Researcher: The target is a SAM domain-containing protein from Pleosporales, and the sequence may be one domain of it: MSFRALPQSADRKTLFAKLGLNDQVHRLMLEEAARSRDRLSIDPQNLTPHAKSNARVAQPYKWDQLSEMAKYSAQKDLAKYASEYTKPYYEQGWWTNGDNEENWVARWYLWHSFRYRDNRDNRGQVCE
The starting binder, an 81-residue minibinder, is: NDDEERQKILNLLQFELLKLLLKEETDEEMNAAYDAFIKANSKYISSESAKAEFKQFFEMILRYKRRERERERAASGGGSQ

Predicted structure:
């Protein structure tokens, strides 16, 4: 039997089937996650110790430069402060990993928000 | 194509149902609203797979509303034995 939590790399079709999502809610969740990503990626306290010591690290920070503690805190906040229309879907994502409560739905949207931004920026296009 | 247009309509209907169900306060009101919604939209929610998807969606929202009501009781100090 598979784990109930989906990995952050799960594709959109699998996510939609598991949560019963529709396009309208999905777009709202992407918008919420992008705002969380922006807040997460500008605070140097969210960096790993290795990234803090690296003079080349600059805002906006990348997913791999951020500590797991910062990522867990951000995913909890994303789920906790979700809008009325998205909150029912984030509520499906809670699970306990050892001593930590985690939200795999919020983590999926947060990680994909970084991936979308970083792939766009790597193409060399000027962003607004 | 017709399949893409039908899926778009089903997605919009699911979002309308979400908004409708979130306003109801009791399981009985939610069940009645759901039954009326399915009946009113039977032209689009007609296949067994579409009916099953909407039923699964309804049950998810019902569980969510039950948890929210329980949280509200706990927060207000009411609902003790």
């Amino acid at each position: 039997m598979s784990f109930r939590a989906l990995p952050q790399s799960a594709d959109r079709k699998t996510l939609f089937a598991k949560l019963g999502l529709n396009d309208q809610v999905h777009r709202l969740m992407l918008e919420e996650a992008a705002r969380s990503r922006d807040r997460l990626s500008i605070d140097p306290q969210n960096l790993t110790p290795h990234a803090k010591s690296n003079a080349r690290v600059a805002q906006p920070y990348k997913w791999d430069q951020l500590s797991e503690m910062a990522k867990y805190s951000a995913q909890k906040d994303l789920a906790k402060y979700a809008s009325e229309y998205t909150k029912p879907y984030y509520e499906q994502g809670w699970w306990t990993n050892g001593d930590n409560e985690e939200n795999w739905v919020a983590r999926w949207y947060l990680w994909h928000s970084f991936r979308y931004r970083d792939n766009r920026d790597n193409r060399g296009q000027v962003c607004e | 194509n017709d399949d893409e247009e039908r899926q778009k309509i089903l997605n919009l209907l699911q979002f309308e149902l979400l908004k409708l169900l979130l306003k109801e306060e009791t399981d009985e009101e939610m069940n009645a609203a759901y039954d009326a919604f399915i009946k009113a939209n039977s032209k689009y929610i007609s296949s067994e797979s579409a009916k099953a998807e909407f039923k699964q969606f309804f049950e998810m929202i019902l569980r969510y509303k039950r948890r929210e009501r329980e949280r509200e009781r706990a927060a207000s100090g009411g609902g003790s034995q």
Every structure here is a computed model, and whether a mutation strengthens, weakens or preserves binding is likewise a computed judgement, not a measurement. The first mutant carries Leu18 to His in helix 1, with Met60 to Arg and Arg67 to Met in helix 3. With respect to the target, does it bind more tightly than the parent?

Modeller: No; binding is predicted to be far weaker, so the starting design remains the parent. There, the binder's Leu18 rests against the target's Tyr85, Met60 covers Tyr89 and Gln92, and Arg67 only grazes Glu91. The mutant gives no reliable placement on the target, so its new contacts can't be read. A likely reason is that His and Arg are too polar for spots where Leu and Met offer greasy surface, but three mutations arrive together and none can be blamed alone.

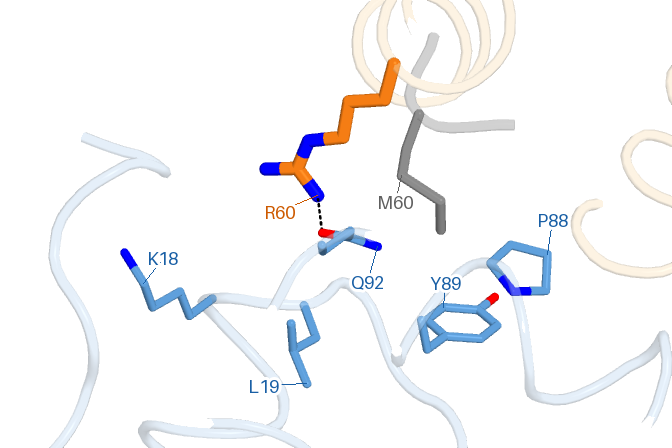
Met60 to Arg in the binder, with the old side chain in gray, the new one in orange and the target's Lys18, Leu19, Pro88, Tyr89 and Gln92 in blue. Dashes in these pictures mark polar contacts in a single prediction; the text counts only contacts that most of the models share.

Researcher: Next come Asn11 to Glu and Phe15 to Asn in helix 1, plus Arg71 to Lys in helix 3. Do they disrupt the binder's association with the target?

Modeller: Yes, association is predicted to be badly disrupted, and the parent stays. In the parent, the binder's Asn11 sits against the target's Asn22 and hydrogen-bonds to Asp23. Glu11 keeps the first contact and loses the second. Phe15 lies against Gln24, Val25 and Tyr85; Asn15 swaps that for hydrogen bonds to Asn22 and Gln24. Lys71 still forms the salt bridge to Glu91 that Arg71 made. The loss of Phe15's large nonpolar ring probably hurts, although the mutant doesn't separate it from the change at position 11.

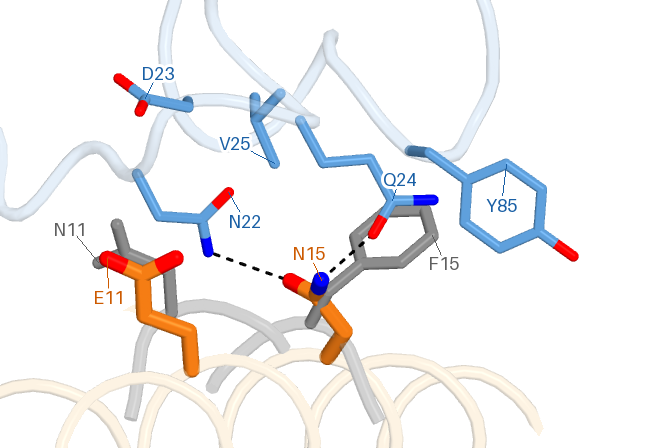
Asn11 to Glu and Phe15 to Asn in the binder, beside the target's Asn22, Asp23, Gln24, Val25 and Tyr85.

Researcher: Now a single mutation in helix 3, Ile61 to Met. Does it cost us anything in binding to the target?

Modeller: No, it is predicted to gain binding, and Met61 is carried into the new parent. Both side chains rest on the target's Pro88, so the contacts alone don't explain the gain. Met is longer and more flexible than Ile while still nonpolar, which may let it suit the proline better. Because this is the only mutation, the predicted improvement belongs to it.

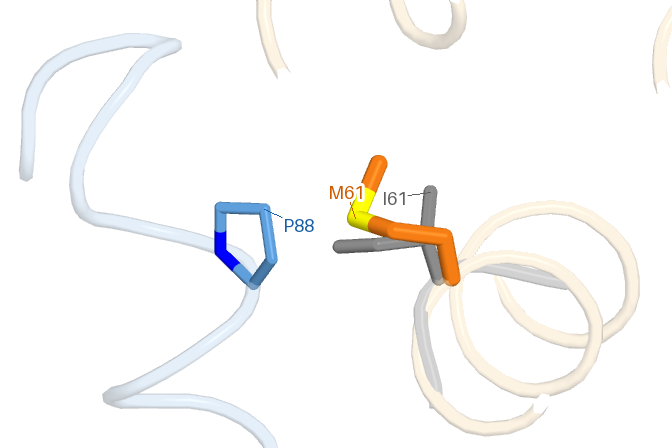
Ile61 to Met in the binder, beside the target's Pro88.

Researcher: On that parent, take Asn11 to Asp and Gln14 to Lys in helix 1, with Met30 to Ile in helix 2. Does this mutant bind more tightly?

Modeller: Yes, it is predicted to bind more tightly, and all three mutations enter the parent. Asp11 touches the target's Asn22 and Asp23 and hydrogen-bonds to the backbone of Asp23, though it also brings a negative charge close to that residue's own. Gln14 had contacted and hydrogen-bonded to Asn22, whereas Lys14 merely skims Gly20, Leu21 and Asn22. Position 30 has no steady target contact before or after. Elsewhere in the binder, Phe15 gains contact with Asn22, while Leu18 and Phe57 both reach Tyr89. Those extra contacts may account for the gain, but it can't be divided among the three mutations.

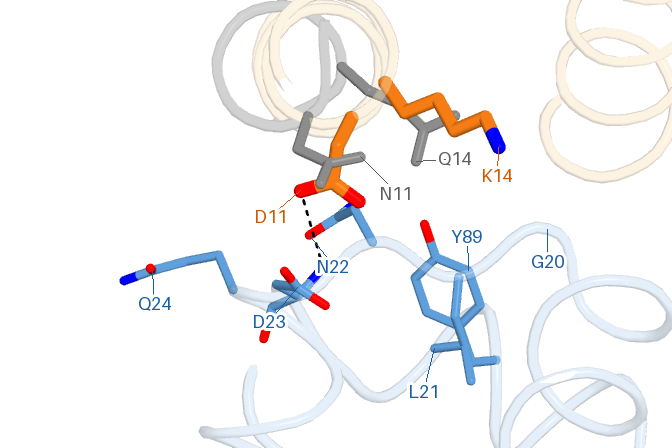
Asn11 to Asp and Gln14 to Lys in the binder, beside the target's Gly20, Leu21, Asn22, Asp23, Gln24 and Tyr89.

Researcher: The next mutant has Asn1 to Ser and Ser46 to Asn, both in loops, and Arg73 to Ser in helix 3. Does it disrupt association?

Modeller: No, association is predicted to be essentially unaffected, and the parent is kept as it was. None of the three positions holds a steady contact with the target, with the old residue or the new. Even removing the positive charge of Arg73 makes little predicted difference, presumably because that side chain isn't engaged with the target.

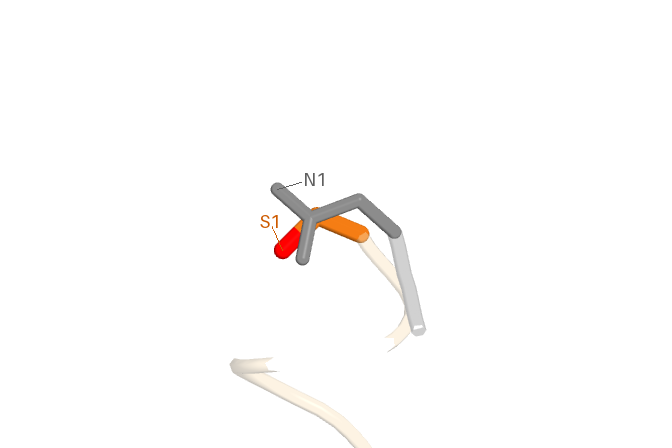
Asn1 to Ser in the binder, with no target residue close enough to be drawn.

Researcher: What about Asp11 to Tyr in helix 1, together with Arg67 to Ala and Arg71 to Glu in helix 3? Is there a cost in binding to the target?

Modeller: Yes, a large loss of binding is predicted, and the parent stands. In it, both Arg67 and Arg71 form salt bridges with the target's Glu91, while Asp11 contacts Asn22 and Asp23. The mutant has no dependable modelled pose. Ala67 removes one positive charge and Glu71 puts a negative one where the other had been, so repulsion from Glu91 is a plausible reason. Tyr11 changes at the same time, so its share is unknown.

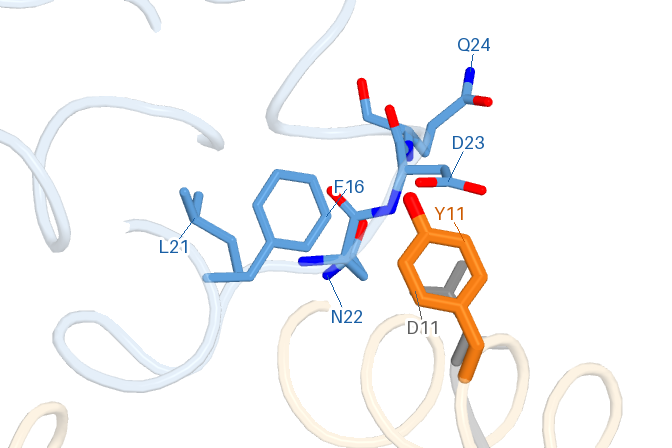
Asp11 to Tyr in the binder, laid onto the parent's pose, beside the target's Phe16, Leu21, Asn22, Asp23 and Gln24.

Researcher: Then Tyr34 to Phe, alone, in helix 2. Does that bind more tightly than the parent?

Modeller: No, binding is predicted to be essentially unchanged, so the parent keeps Tyr34. The mutation only removes a hydroxyl group, and position 34 makes no steady contact with the target in either form. The flat result fits a side chain that lies outside the interface.

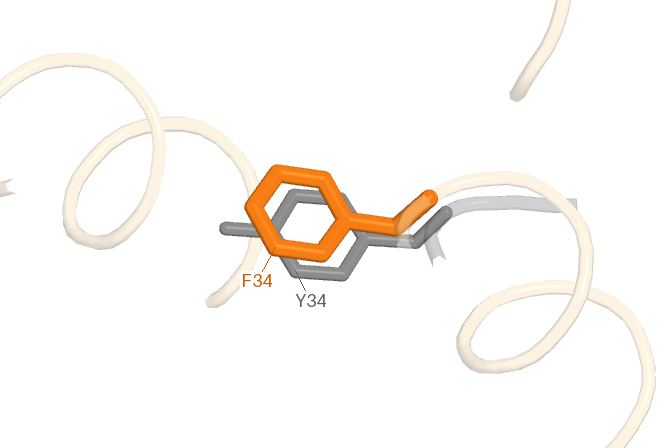
Tyr34 to Phe in the binder, with no target residue close enough to be drawn.

Researcher: Consider Asn1 to Ser and Ser47 to Thr in loops, with Arg71 to Lys in helix 3. Does this one disrupt the association?

Modeller: No, association is predicted to hold at about the parent's level, and the parent isn't replaced. Positions 1 and 47 don't engage the target. Position 71 does, and Lys71 keeps the salt bridge to the target's Glu91. The likely reading is that a positive charge matters more here than the exact choice between Arg and Lys.

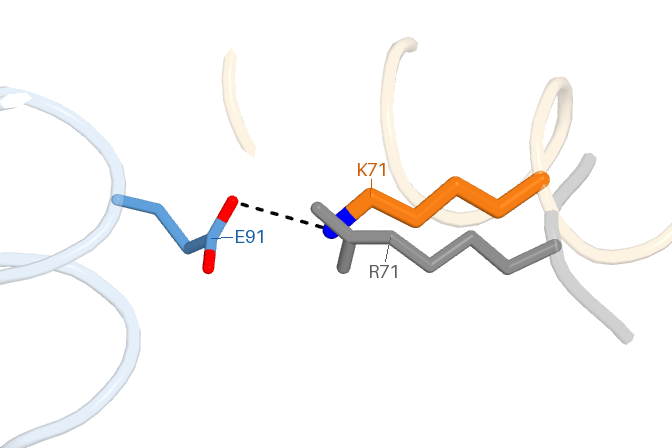
Arg71 to Lys in the binder, beside the target's Glu91.

Researcher: The next mutant combines Ile30 to Gln in helix 2 with Phe57 to Val and Glu59 to Gln in helix 3. Does it cost us any binding?

Modeller: No, it is predicted to gain binding, and Gln30, Val57 and Gln59 all join the parent. The contacts don't make the reason obvious. Phe57 had lain against the target's Tyr89, while the smaller Val57 makes only light contact with Gly20 and Tyr89. Positions 30 and 59 have no steady target contact before or after. Next to the mutated site, the binder's Gln56 now rests on Gly20. A smaller residue at 57 might make room for that, but the three mutations are not separated.

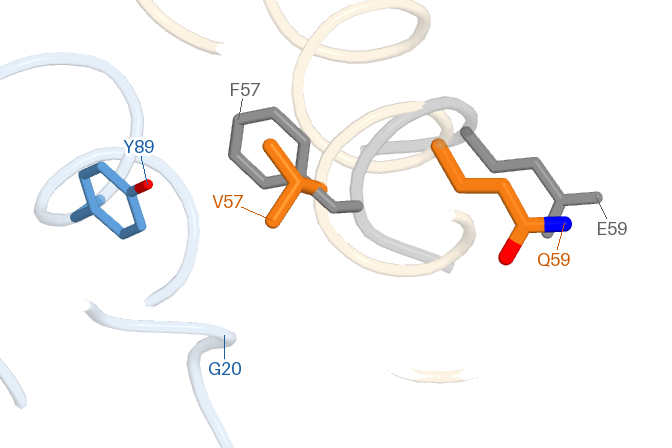
Phe57 to Val and Glu59 to Gln in the binder, beside the target's Gly20 and Tyr89.

Researcher: Against this updated parent, try Tyr64 to Trp in helix 3. Does it bind more tightly?

Modeller: No, the prediction is for essentially unchanged binding, and Tyr64 stays. Trp64 keeps the same target neighbours as Tyr64: Lys87, Pro88 and Glu91. Nearby, the binder's Arg67 loses its hydrogen bond to the backbone of Glu91 but rests against that residue instead. Both side chains are large and aromatic, which probably explains why one can stand in for the other.

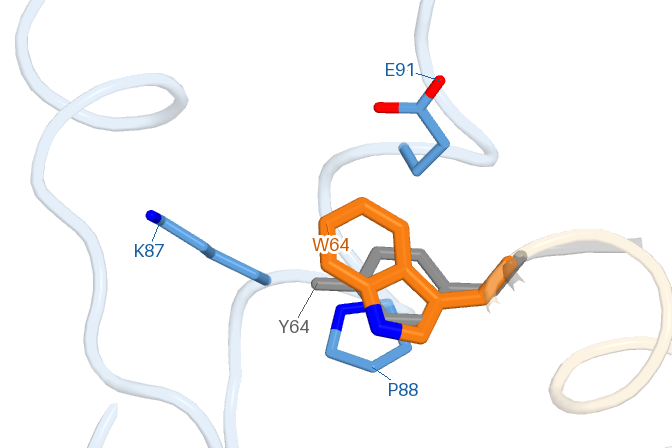
Tyr64 to Trp in the binder, beside the target's Lys87, Pro88 and Glu91.

Researcher: Now Leu22 to Tyr in helix 1, with Gln56 to Asn and Met60 to Arg in helix 3. Is association with the target disrupted?

Modeller: Yes, severe disruption is predicted, and the parent is retained. Its Leu22 rests on the target's Tyr85; Gln56 hydrogen-bonds to the backbone of Ala17 and Lys18 and touches Gly20; Met60 covers Pro88, Tyr89 and Gln92. The mutant settles into no trustworthy pose. Replacing nonpolar Met60 with charged Arg is a reasonable suspect, and Asn56 is shorter than Gln56, but the result belongs to the set.

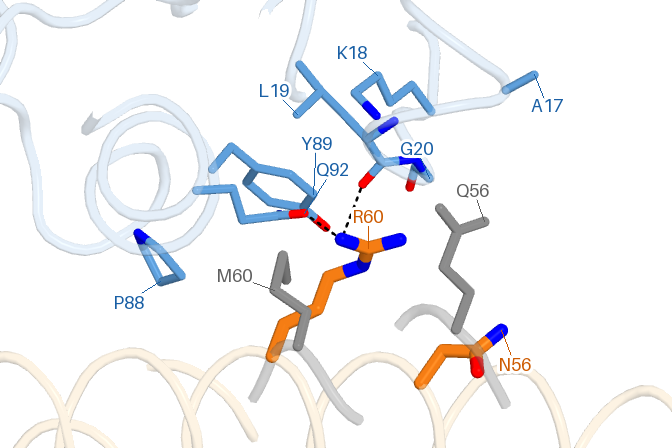
Gln56 to Asn and Met60 to Arg in the binder, beside the target's Ala17, Lys18, Leu19, Gly20, Pro88, Tyr89 and Gln92.

Researcher: How about Lys14 to Asn in helix 1, plus Arg67 to Tyr and Arg71 to Ala in helix 3? Does binding suffer?

Modeller: Yes, much of the binding is predicted to be lost, and the parent carries on. Lys14 contacts the target's Asn22, Arg67 hydrogen-bonds to the backbone of Glu91, and Arg71 forms a salt bridge with Glu91. No convincing placement emerges for the mutant. It removes both positive charges near Glu91, which probably matters, though Asn14 may contribute too.

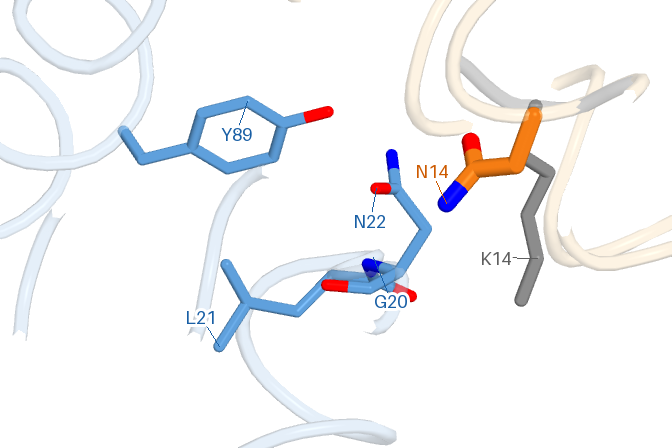
Lys14 to Asn in the binder, laid onto the parent's pose, beside the target's Gly20, Leu21, Asn22 and Tyr89.

Researcher: Take Asp11 to Glu and Phe15 to Ile in helix 1, with Met61 to Phe in helix 3. Does that mutant bind the target more tightly?

Modeller: No; binding is predicted to be far weaker, and the parent is unchanged. Asp11 touches the target's Asn22 close to the like charge of Asp23, Phe15 spans Gln24, Val25 and Tyr85, and Met61 rests on Pro88. The mutant's position on the target can't be modelled with confidence. Ile15 stays nonpolar but gives up the aromatic ring, a possible reason for the loss. The changes at 11 and 61 remain equally open suspects.

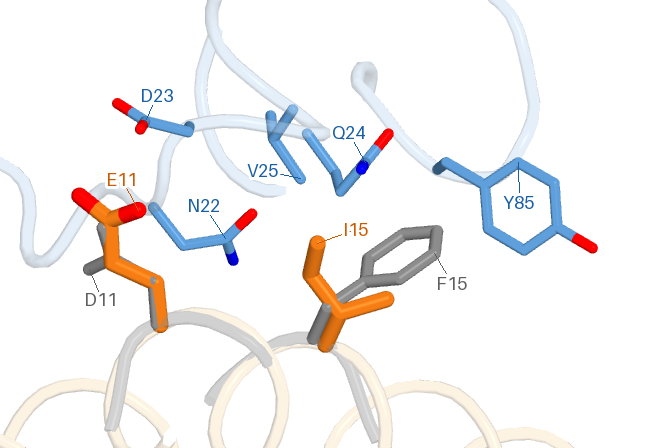
Asp11 to Glu and Phe15 to Ile in the binder, laid onto the parent's pose, beside the target's Asn22, Asp23, Gln24, Val25 and Tyr85.

Researcher: Next, Asp11 to Tyr and Leu18 to Tyr in helix 1, and Gln56 to Gly in helix 3. Do these disrupt the association?

Modeller: Yes, strong disruption is predicted, and nothing is carried forward. The parent's Leu18 sits against the target's Tyr85 and Tyr89, Asp11 touches Asn22, and Gln56 hydrogen-bonds to the backbone of Ala17 and Lys18. The mutant's pose is too uncertain to interpret. Gly56 has no side chain with which to make those hydrogen bonds, a likely part of the problem, but the two added Tyr residues could also be at fault.

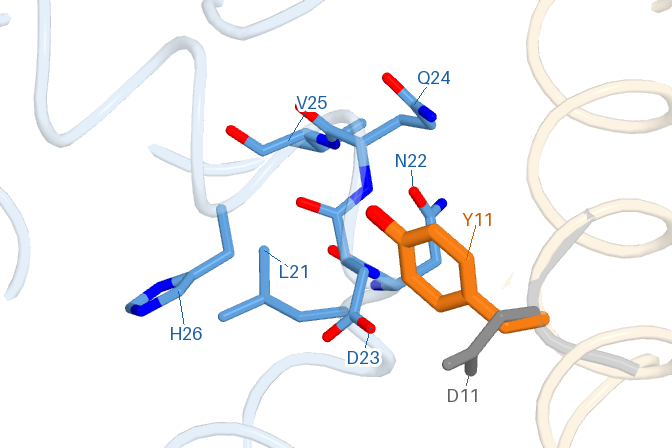
Asp11 to Tyr in the binder, laid onto the parent's pose, beside the target's Leu21, Asn22, Asp23, Gln24, Val25 and His26.

Researcher: Then Lys14 to His by itself, in helix 1. Does it cost anything?

Modeller: Yes, a clear loss of binding is predicted, though not a collapse, and Lys14 stays. His14 still touches the target's Asn22 and adds hydrogen bonds to Asn22 and Tyr89, so locally it looks richer. Elsewhere, the binder's Asp11 loses Asn22 and Tyr64 loses Lys87, while Phe15 picks up Leu28. Perhaps the new hydrogen bonds don't repay those losses. As a lone mutation, it can be held responsible for the predicted drop.

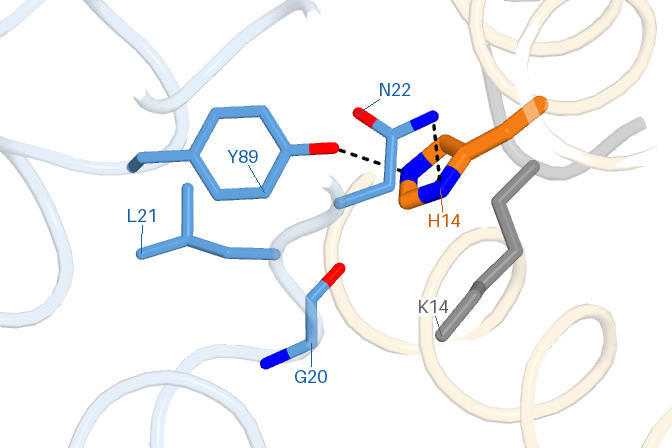
Lys14 to His in the binder, beside the target's Gly20, Leu21, Asn22 and Tyr89.

Researcher: What of Asp11 to Leu in helix 1, with Gln56 to His and Tyr64 to Gln in helix 3? Is binding any tighter?

Modeller: No, it is predicted to be far weaker, and the parent holds its place. There, Asp11 touches the target's Asn22, Gln56 hydrogen-bonds to the backbone of Ala17 and Lys18, and Tyr64 covers Lys87, Pro88 and Glu91. The mutant yields no pose worth reading. Gln64 lacks the aromatic ring that Tyr and Trp share, a likely weakness, but its effect isn't isolated from the other two.

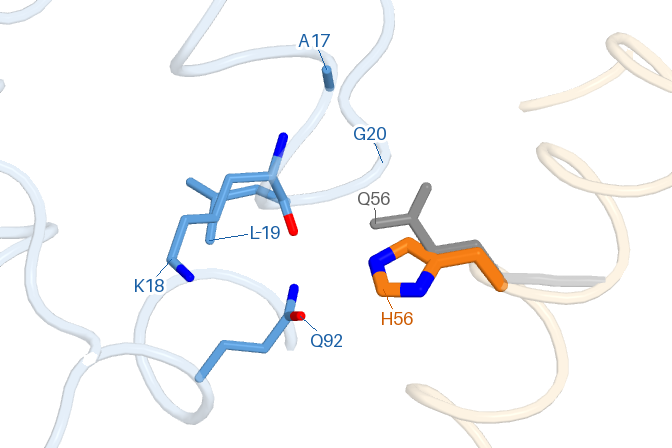
Gln56 to His in the binder, laid onto the parent's pose, beside the target's Ala17, Lys18, Leu19, Gly20 and Gln92.

Researcher: And Asp11 to Tyr with Phe15 to Tyr in helix 1, plus Arg71 to Gly in helix 3? Does this mutant disrupt association?

Modeller: Yes, association is predicted to be heavily disrupted, and the parent remains. This time the contacts can be read. Tyr11 touches the target's Asn22 and Asp23, and Tyr15 keeps Gln24, Val25 and Tyr85 while adding Asn22. Gly71, however, has no steady target contact, so the salt bridge to Glu91 is gone. The binder's Arg67 also loses its hydrogen bond to the backbone of Glu91, and Tyr64 loses Lys87. The missing charge at 71 is the likeliest reason, though not a proven one.

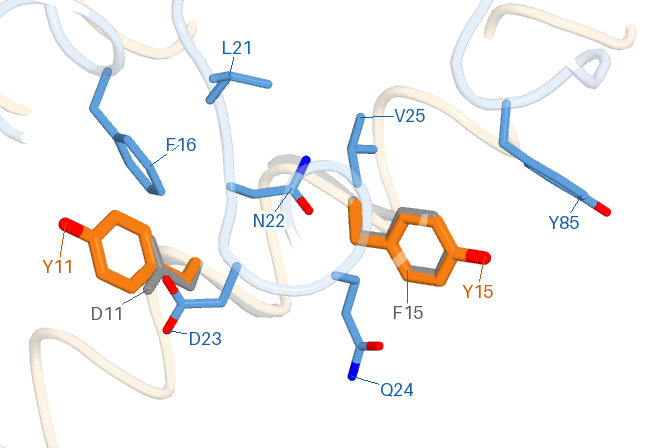
Asp11 to Tyr and Phe15 to Tyr in the binder, beside the target's Phe16, Leu21, Asn22, Asp23, Gln24, Val25 and Tyr85.

Researcher: Which design is the overall best, then, and how does it compare with the start?

Modeller: It is the parent formed when Gln30, Val57 and Gln59 joined Asp11, Lys14 and Met61. It is predicted to bind far better than the starting design, with a confidently modelled interface.
The best design is: NDDEERQKILDLLKFELLKLLLKEETDEEQNAAYDAFIKANSKYISSESAKAEFKQVFQMMLRYKRRERERERAASGGGSQ

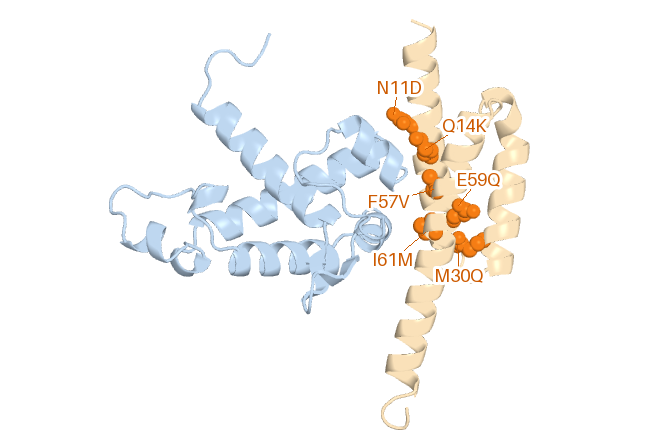
The whole final complex, with the target in pale blue, the binder in pale orange, and the side chains that differ from the start shown as orange spheres.

Researcher: So what does this target want from a binder?

Modeller: The predictions favor two helices with different jobs. On helix 1, nonpolar Phe15, Leu18 and Leu22 cover the target's Tyr85, with Phe15 also reaching Gln24 and Val25. Every replacement tried at these positions sits in a failing set, so keeping them is the safer choice, not a proven need. Lys14 is favored over His in a direct comparison. Asp11 arrives in an improving set despite its nearness to Asp23, while Glu, Tyr and Leu there appear only in failing ones.

On helix 3, Met60 and Met61 give nonpolar cover around Pro88 and Tyr89. Met61 beats Ile on its own, and Arg60 is best avoided, though it was never tested alone. Position 64 wants a large aromatic, Tyr or Trp. Position 71 wants a positive charge facing Glu91: Lys is tolerated, whereas Ala, Gly and Glu occur only in failing sets. Arg67 supports the same spot, and Gln56 is worth keeping for its hydrogen bonds to the target's backbone. Away from the interface, positions 1, 34, 46, 47 and 73 accept the changes tried with little predicted effect. Above all, avoid placing polar groups on the greasy patches or stripping positive charge from around Glu91.